# Residue swaps in a minibinder against Streptomyces holo-[acyl-carrier-protein] synthase

The target was holo-[acyl-carrier-protein] synthase from Streptomyces.

Target sequence: MPRDENGPGAECPPGDIGVDIMLTSRVDRMLAEHGDEVLARMLTPAELGDCHRDGSLDILSVAGRLAAKEAAFKTLNTSGVVLPWLAMEVRKAPGGKPVLSLRSTARRLAEQAGVSGIRISISHDGAYAVAIAAASPGSFPPPRTAPSAKENSHGRTAAADQGLDPQAPSRA

Starting binder sequence: MTFEEAKRRFFELFKEHGAEPPGLAFKFMDAKTAEEREEIIREYEEWLREYKEFLREEEEEEQ

Computed backbone of the complex, before any changes:
Amino acid sequence: MPRDENGPGAECPPGDIGVDIMLTSRVDRMLAEHGDEVLARMLTPAELGDCHRDGSLDILSVAGRLAAKEAAFKTLNTSGVVLPWLAMEVRKAPGGKPVLSLRSTARRLAEQAGVSGIRISISHDGAYAVAIAAASPGSFPPPRTAPSAKENSHGRTAAADQGLDPQAPSRA
Amino acid sequence: MTFEEAKRRFFELFKEHGAEPPGLAFKFMDAKTAEEREEIIREYEEWLREYKEFLREEEEEEQ
């Protein structure tokens, strides 16, 4: 069933951003119906360890990681990259920021699709987790068909005209 | 196939291949009929064939 709270038709071409929401009740139901072992198909042992607090599974932590992997998959799937759950790993950096890593094989698959990495952000409420994933483009040669002179410049003044120096004021 | 047969087949496919796509287990959880469960198993089998072919092609390019 599609999730339309995330703004239907908001997908970015070509697969820059993915968003997902994971209800804790959906995770609870999955565990009740399939047993806890289903998580080992979706989360690495390190991730499962991170989701336990005092020997108890933290369902919201699970939901956050699953949402992050779903969001990341959406950024890659629109570029034709097909990744299993376990090719993605979400760990906490020092300071608690979640970081998504791709295994070396998955990294090569993503790089072939023009993606150098995926950044994520996760927010929690007691009822659900929401995650956003943003694919970072890899190093690219300039596109053959995108000369700047072709744009007929009046289309860009409103958004990019923030007092920027005409020379390269910042890379974007 | 029954829910328990499909659940066992799903697990066997993962045990044999070590890979599962995002979202498929949730689709399986929501399946209501034997036909839906059979379709999801075929979807998983097809995905596994495509994934393994992709991995094989990558190995050839490394050589």
């Amino acid at each position: 069933m599609p999730r339309d709270e995330n703004g239907p038709g908001a997908e970015c071409p070509p697969g820059d951003i993915g968003v997902d929401i994971m209800l804790t009740s959906r995770v609870d139901r999955m565990l009740a119906e399939h047993g806890d072992e289903v998580l080992a198909r979706m989360l690495t042992p390190a991730e499962l360890g991170d989701c336990h607090r005092d020997g108890s599974l933290d369902i919201l932590s699970v939901a956050g990681r699953l949402a992050a992997k779903e969001a990341a998959f959406k950024t890659l799937n629109t570029s034709g990259v097909v990744l299993p759950w376990l090719a993605m790993e979400v760990r906490k950096a020092p300071g608690g920021k979640p970081v998504l890593s791709l295994r070396s094989t998955a990294r090569r698959l993503a790089e072939q699709a023009g993606v150098s990495g995926i950044r994520i952000s996760i927010s929690h409420d007691g009822a659900y987790a929401v995650a956003i994933a943003a694919a970072s483009p890899g190093s690219f040669p300039p596109p053959r068909t995108a000369p700047s002179a072709k744009e007929n410049s009046h289309g860009r003044t409103a958004a990019a005209d923030q007092g920027l120096d005409p020379q390269a004021p910042s890379r974007a | 196939m029954t829910f328990e047969e499909a659940k066992r087949r799903f697990f066997e496919l993962f045990k044999e291949h070590g890979a599962e796509p995002p979202g498929l287990a949730f689709k399986f959880m929501d399946a209501k009929t034997a036909e839906e469960r059979e379709e999801i198993i075929r979807e998983y089998e097809e995905w596994l064939r495509e994934y393994k072919e992709f991995l094989r092609e990558e190995e050839e390019e490394e050589q």

All structures and binding changes were predicted by a computer model rather than measured.

## The binder loop and the contacts around target P84 and W85

In the P21G variant, the predicted interaction with the target was greatly weakened. Binder P21, in the loop between helices 1 and 2, had only grazed target L83, P84 and W85. With glycine, the binder shifted and helix 1 gained packing, but binder E20 lost its salt bridge to target R41 and its backbone hydrogen bond to target W85, while binder P22 left target P84. The rigid proline probably held its neighbors in position. The starting sequence remained the working design.

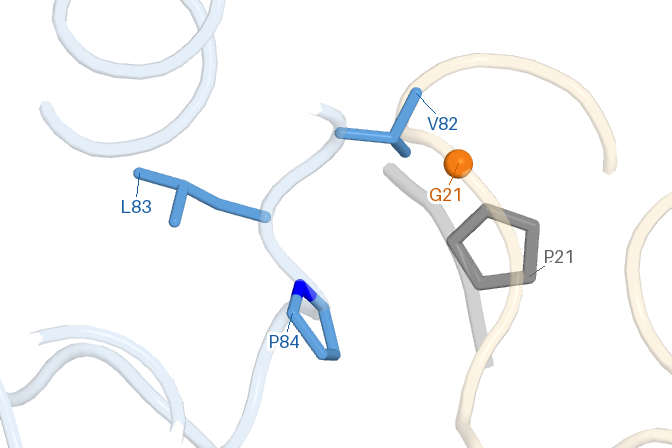
Binder swap P21G, with the old side chain in gray, the new residue in orange and target V82, L83 and P84 in blue. These views use one predicted model apiece and draw its polar contacts as dashes; the discussion ignores those that don't recur across predictions.

Y51K was likely a major setback. Binder Y51, on helix 3, had rested against target P84, and with lysine the binder could not be placed reliably. Aromatic rings stack well on proline, and a flexible, charged side chain presumably could not replace that flat surface. Y51 was retained.

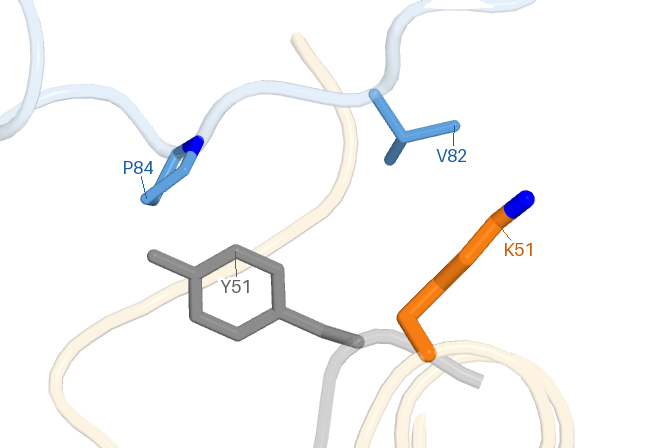
Y51K laid onto the earlier pose, with target V82 and P84.

F26N with Y51F produced a probable severe impairment, and neither was kept. Binder F26, on helix 2, had nestled among target M22, R26, M30, L66 and W85, a largely hydrophobic site that a small, polar asparagine would fill poorly. Y51F kept the ring that had met target P84 but removed its hydroxyl. No dependable pose emerged, and the effects of the swaps could not be separated.

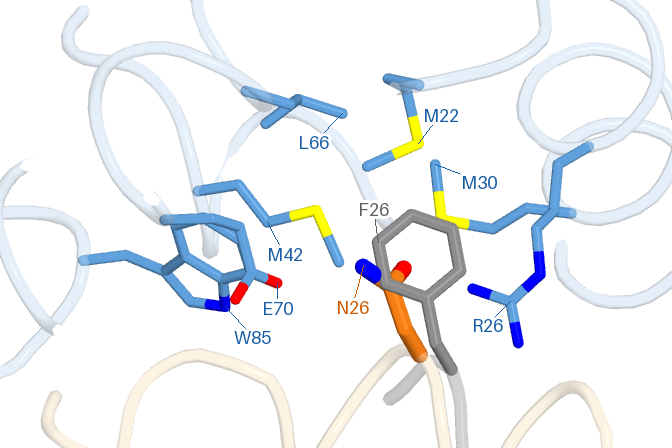
F26N overlaid on the earlier pose, among target M22, R26, M30, L66 and W85.

## Helix 1 and the other helical contacts

With K7G and E58H applied, predicted binding was sharply reduced. On helix 1, binder K7 had lain against target H34, whereas glycine made no lasting contact. On helix 3, binder position 58 exchanged a salt bridge with target R108 for a hydrogen bond to target Q112. Either loss could have mattered, as could glycine's tendency to loosen a helix. New packing between binder P22 and target E70 did not compensate, and the pair was dropped.

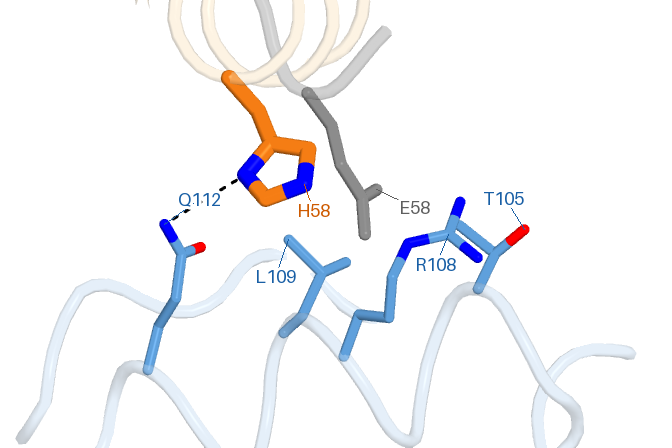
E58H beside target T105, R108, L109 and Q112.

Variant F14Y behaved in the model as a compromised binder and was set aside. Binder F14 had packed against target R41 and L86, but tyrosine kept only the R41 contact, and the pose moved. The added hydroxyl may have been hard to accommodate beside a nonpolar leucine.

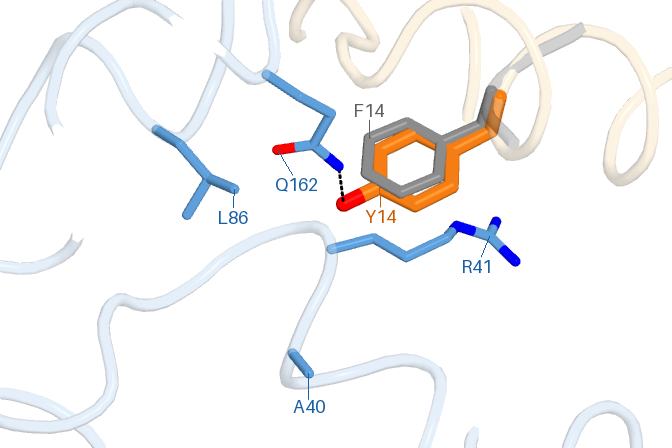
F14Y near target A40, R41 and L86, with the old binder laid onto the new pose.

Following F14E and M29Q, the binder was expected to bind far less tightly. Glutamate removed the ring that had met target R41 and L86, while glutamine made binder position 29 polar where methionine had lain along target R26, R29 and M30. Lost hydrophobic packing at either site was a plausible cause, although the pose was too uncertain to tell. The working design was unchanged.

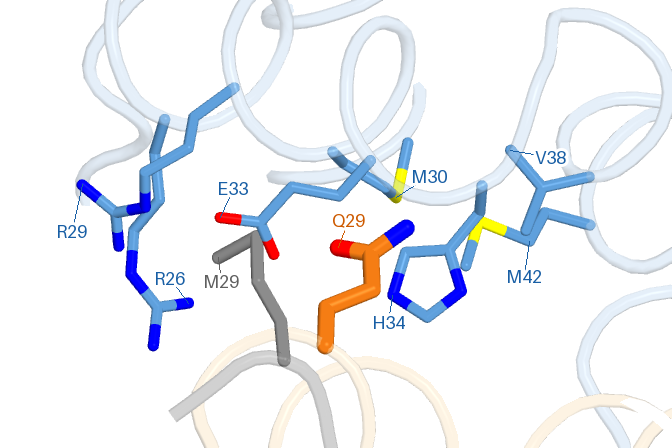
M29Q superimposed on the earlier pose, with target R26, R29, M30 and H34.

## The loop backbone and the far end of helix 3

In the variant carrying P22A and E61D, the modelled interaction was strengthened. Binder A22 kept the proline's packing against target F73 and W85, gave up target P84 and formed a backbone hydrogen bond with target L83. Alanine has the backbone NH that proline lacks, which may explain that bond. Binder D61 made no consistent contact, where E61 had merely brushed target Q112.

Elsewhere, binder F3 gained packing with target E33, binder F26 reached target M42, and binder W47 hydrogen-bonded to the backbone of target V82, while binder G23 lost its bond to target E70. The contacts pointed toward P22A, but neither swap was tested alone. Both entered the working design.

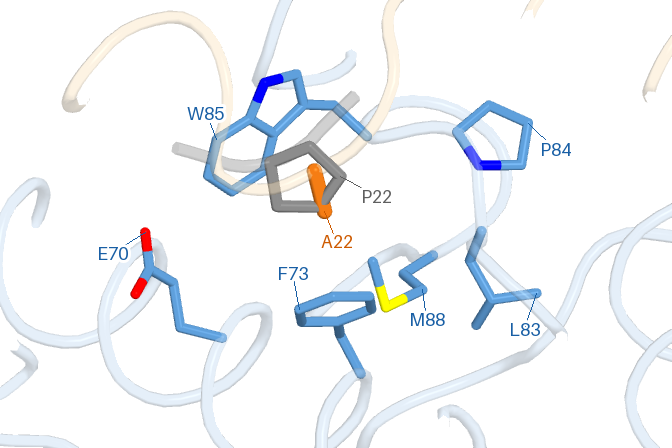
P22A with target E70, F73, L83, P84 and W85.

F54Y with E58Y was likely an improvement. Binder F54 had packed against target R108, L109 and Q112. Tyrosine kept R108 and L109, left Q112, and both packed against target T105 and hydrogen-bonded to its backbone. Binder Y58 gave up the glutamate's salt bridge to target R108 but lay across target S104, T105 and R108, with a hydrogen bond to S104. This target helix appeared to suit rings with a polar tip, and both tyrosines were carried forward.

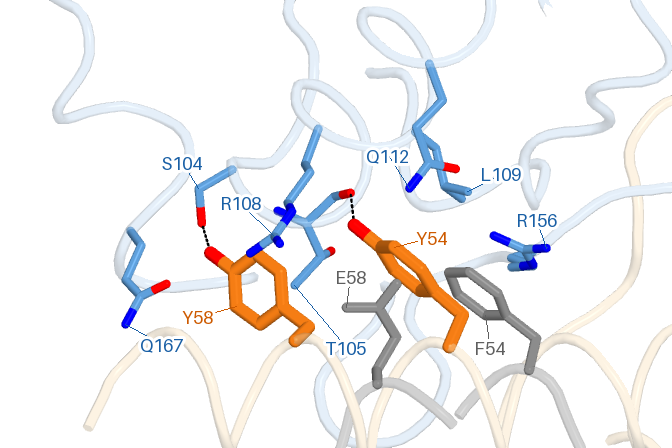
F54Y and E58Y with target S104, T105, R108, L109 and Q112.

## The loop and helix 3, from target P84 to R108

A19L with A22P gave a probable large impairment and was rejected. In the binder loop, A19 had only skimmed target P84, and leucine added bulk there. Restoring proline at binder position 22 removed the NH available for bonding to target L83. The complex had no reliable pose, and this design alone could not apportion the loss.

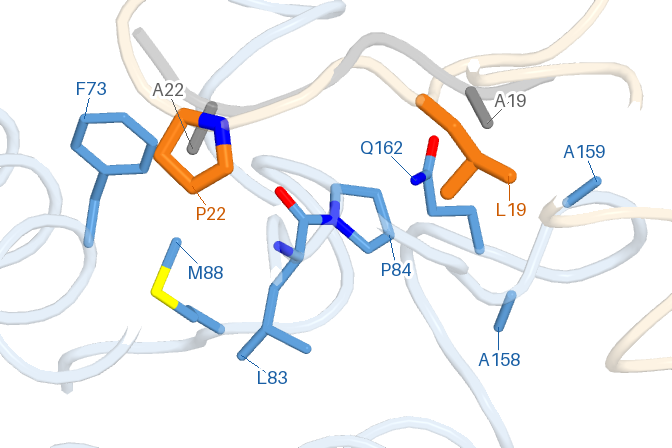
A19L and A22P laid onto the earlier pose, with target F73, L83, P84 and M88.

With E50D and Y51L applied, binding was predicted to be much reduced. Binder E50 and Y51 had been in only light contact with target P147 and P84, respectively, so the contacts did not explain why the variant lacked a settled pose. The result fitted a need for a ring at position 51, as Y51K had suggested, but aspartate is also a poor helix former. Neither swap was adopted.

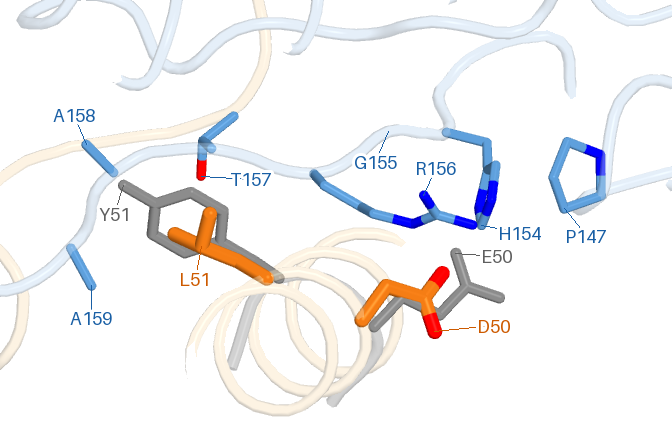
E50D and Y51L overlaid on the earlier pose, with target P147 and H154 through A159.

Variant A19L, now on its own, behaved in the model as a severely compromised binder. Leucine was thus enough to unsettle the pose even with binder A22 intact. Since the alanine had hardly touched target P84, crowding or an altered loop shape seemed likelier than a lost contact. A19 stayed.

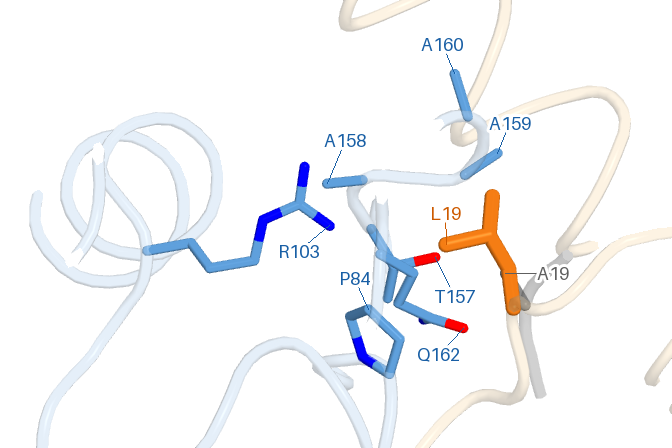
A19L superimposed on the earlier pose, with target P84, R103 and T157 through A160.

Following Y54L and Y58F, the binder was expected to hold the target less tightly. Binder L54 reached only target L109, losing the packing against target T105 and R108 and the bond to the T105 backbone. Binder F58 still met target T105 and R108 but no longer engaged S104. The pose also shifted, breaking the bond from binder P21 to target W85 and separating binder F26 from target M42. The hydroxyls may have anchored helix 3, although a ring was removed at the same time. Both tyrosines were retained.

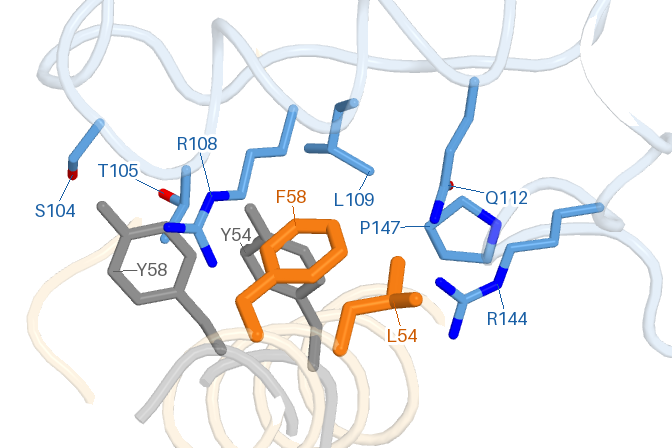
Y54L and Y58F beside target S104, T105, R108 and L109.

## The surfaces facing target V82 and E70, and the body of helix 3

In the W47H variant, the computed interaction was greatly weakened. Binder W47 had covered target V82 and P84 while hydrogen-bonding to the V82 backbone. Histidine can also donate a hydrogen bond, but its smaller, more polar ring probably could not match the indole's reach and surface. No trustworthy pose resulted, and W47 was kept.

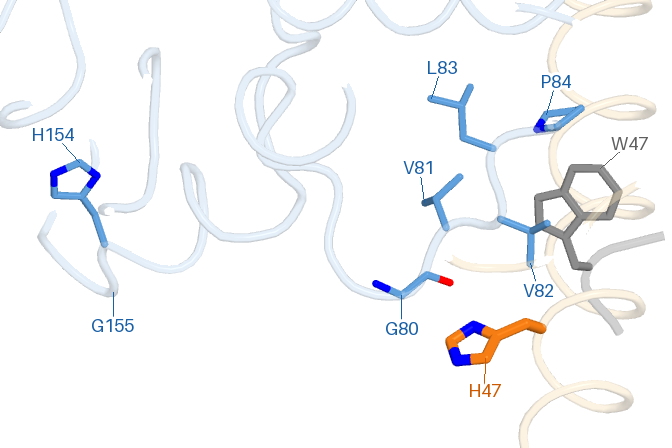
W47H with target G80, V81, V82, L83 and P84.

G23W was likely a major setback. Binder G23 had sat in the loop, lightly touching target E70 and W85, and the tryptophan variant could not be placed with confidence. The position may have lacked room for a large side chain or required a backbone shape that favors glycine. The swap was discarded.

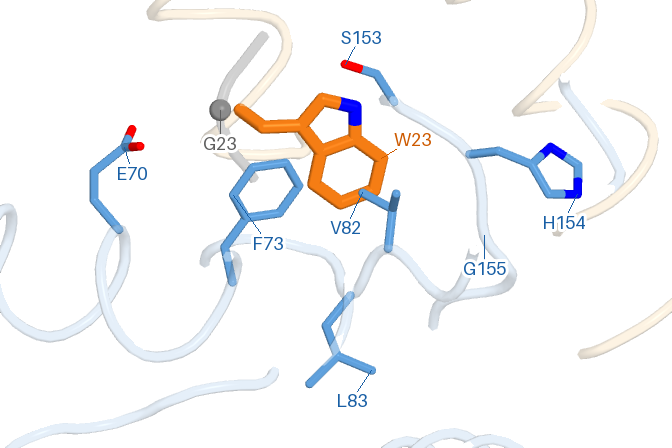
G23W laid onto the earlier pose, with target E70, F73, V82 and L83.

I41V gave a probable improvement and joined the working design. Neither isoleucine nor valine at this position on binder helix 3 made a persistent contact with the target, so the contacts did not explain the gain. An adjustment in the binder's own packing was one possibility.

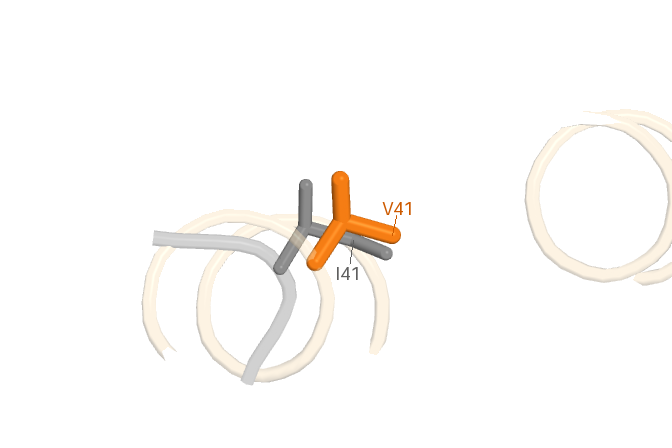
I41V, with no target residue close enough to be drawn.

With W47Q and D61E applied, predicted binding was sharply reduced. Binder W47 had been bonded to the backbone of target V82 and packed against target V82, P84 and P147, while binder D61 had by now formed a salt bridge with target R108. Glutamate preserved that charge, whereas glutamine removed the indole. Given W47H, the missing tryptophan was the likelier cause, though the swaps were not separated and the pose was uncertain. Neither was carried forward.

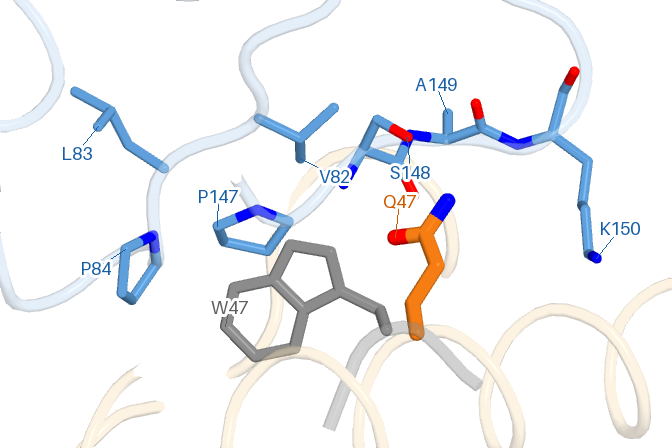
W47Q overlaid on the earlier pose, with target V82, L83, P84, P147 and S148.

## The complete interface

The best design combined P22A, I41V, F54Y, E58Y and E61D. It had a confidently modelled interface and was predicted to bind far better than the starting sequence.

Final binder sequence: MTFEEAKRRFFELFKEHGAEPAGLAFKFMDAKTAEEREEIVREYEEWLREYKEYLREYEEDEQ

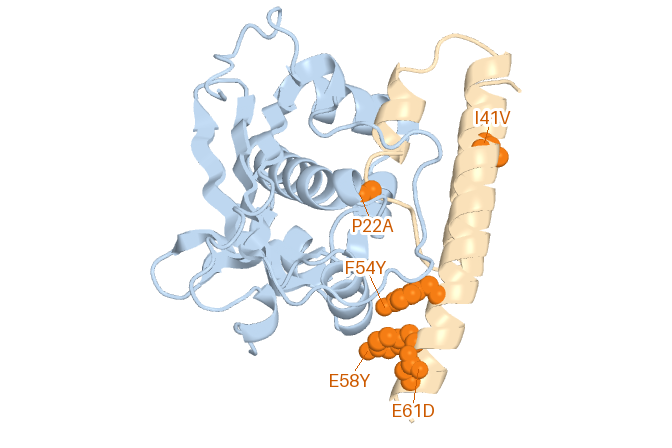
The final complex, with the target in pale blue, the binder in pale orange and the side chains that differ from the start as orange spheres.

The predictions favored a compact binder loop whose backbone bonded to target L83 and W85. It had small residues at 19, 22 and 23, proline at 21, and E20 paired with target R41. Hydrophobic binder side chains flanked it: F14 against target R41 and L86, F26 among target M22, M30, M42 and W85, and M29 against target R26 and M30.

On binder helix 3, the predictions favored tryptophan at 47 and tyrosine at 51 over target V82, P84 and P147, and tyrosines at 54 and 58 along the target helix from S104 to L109. Acidic binder residues at 61 and 62 paired with target R108, and valine was preferred to isoleucine at 41, away from the interface.

The single swaps argued against bulk at binder positions 19 and 23, glycine at 21, a hydroxyl on F14, histidine at 47 and lysine at 51. Glycine at 7, polar residues at 26 and 29, and removal of the tyrosines at 54 and 58 also looked best avoided, although those predictions came only from paired swaps.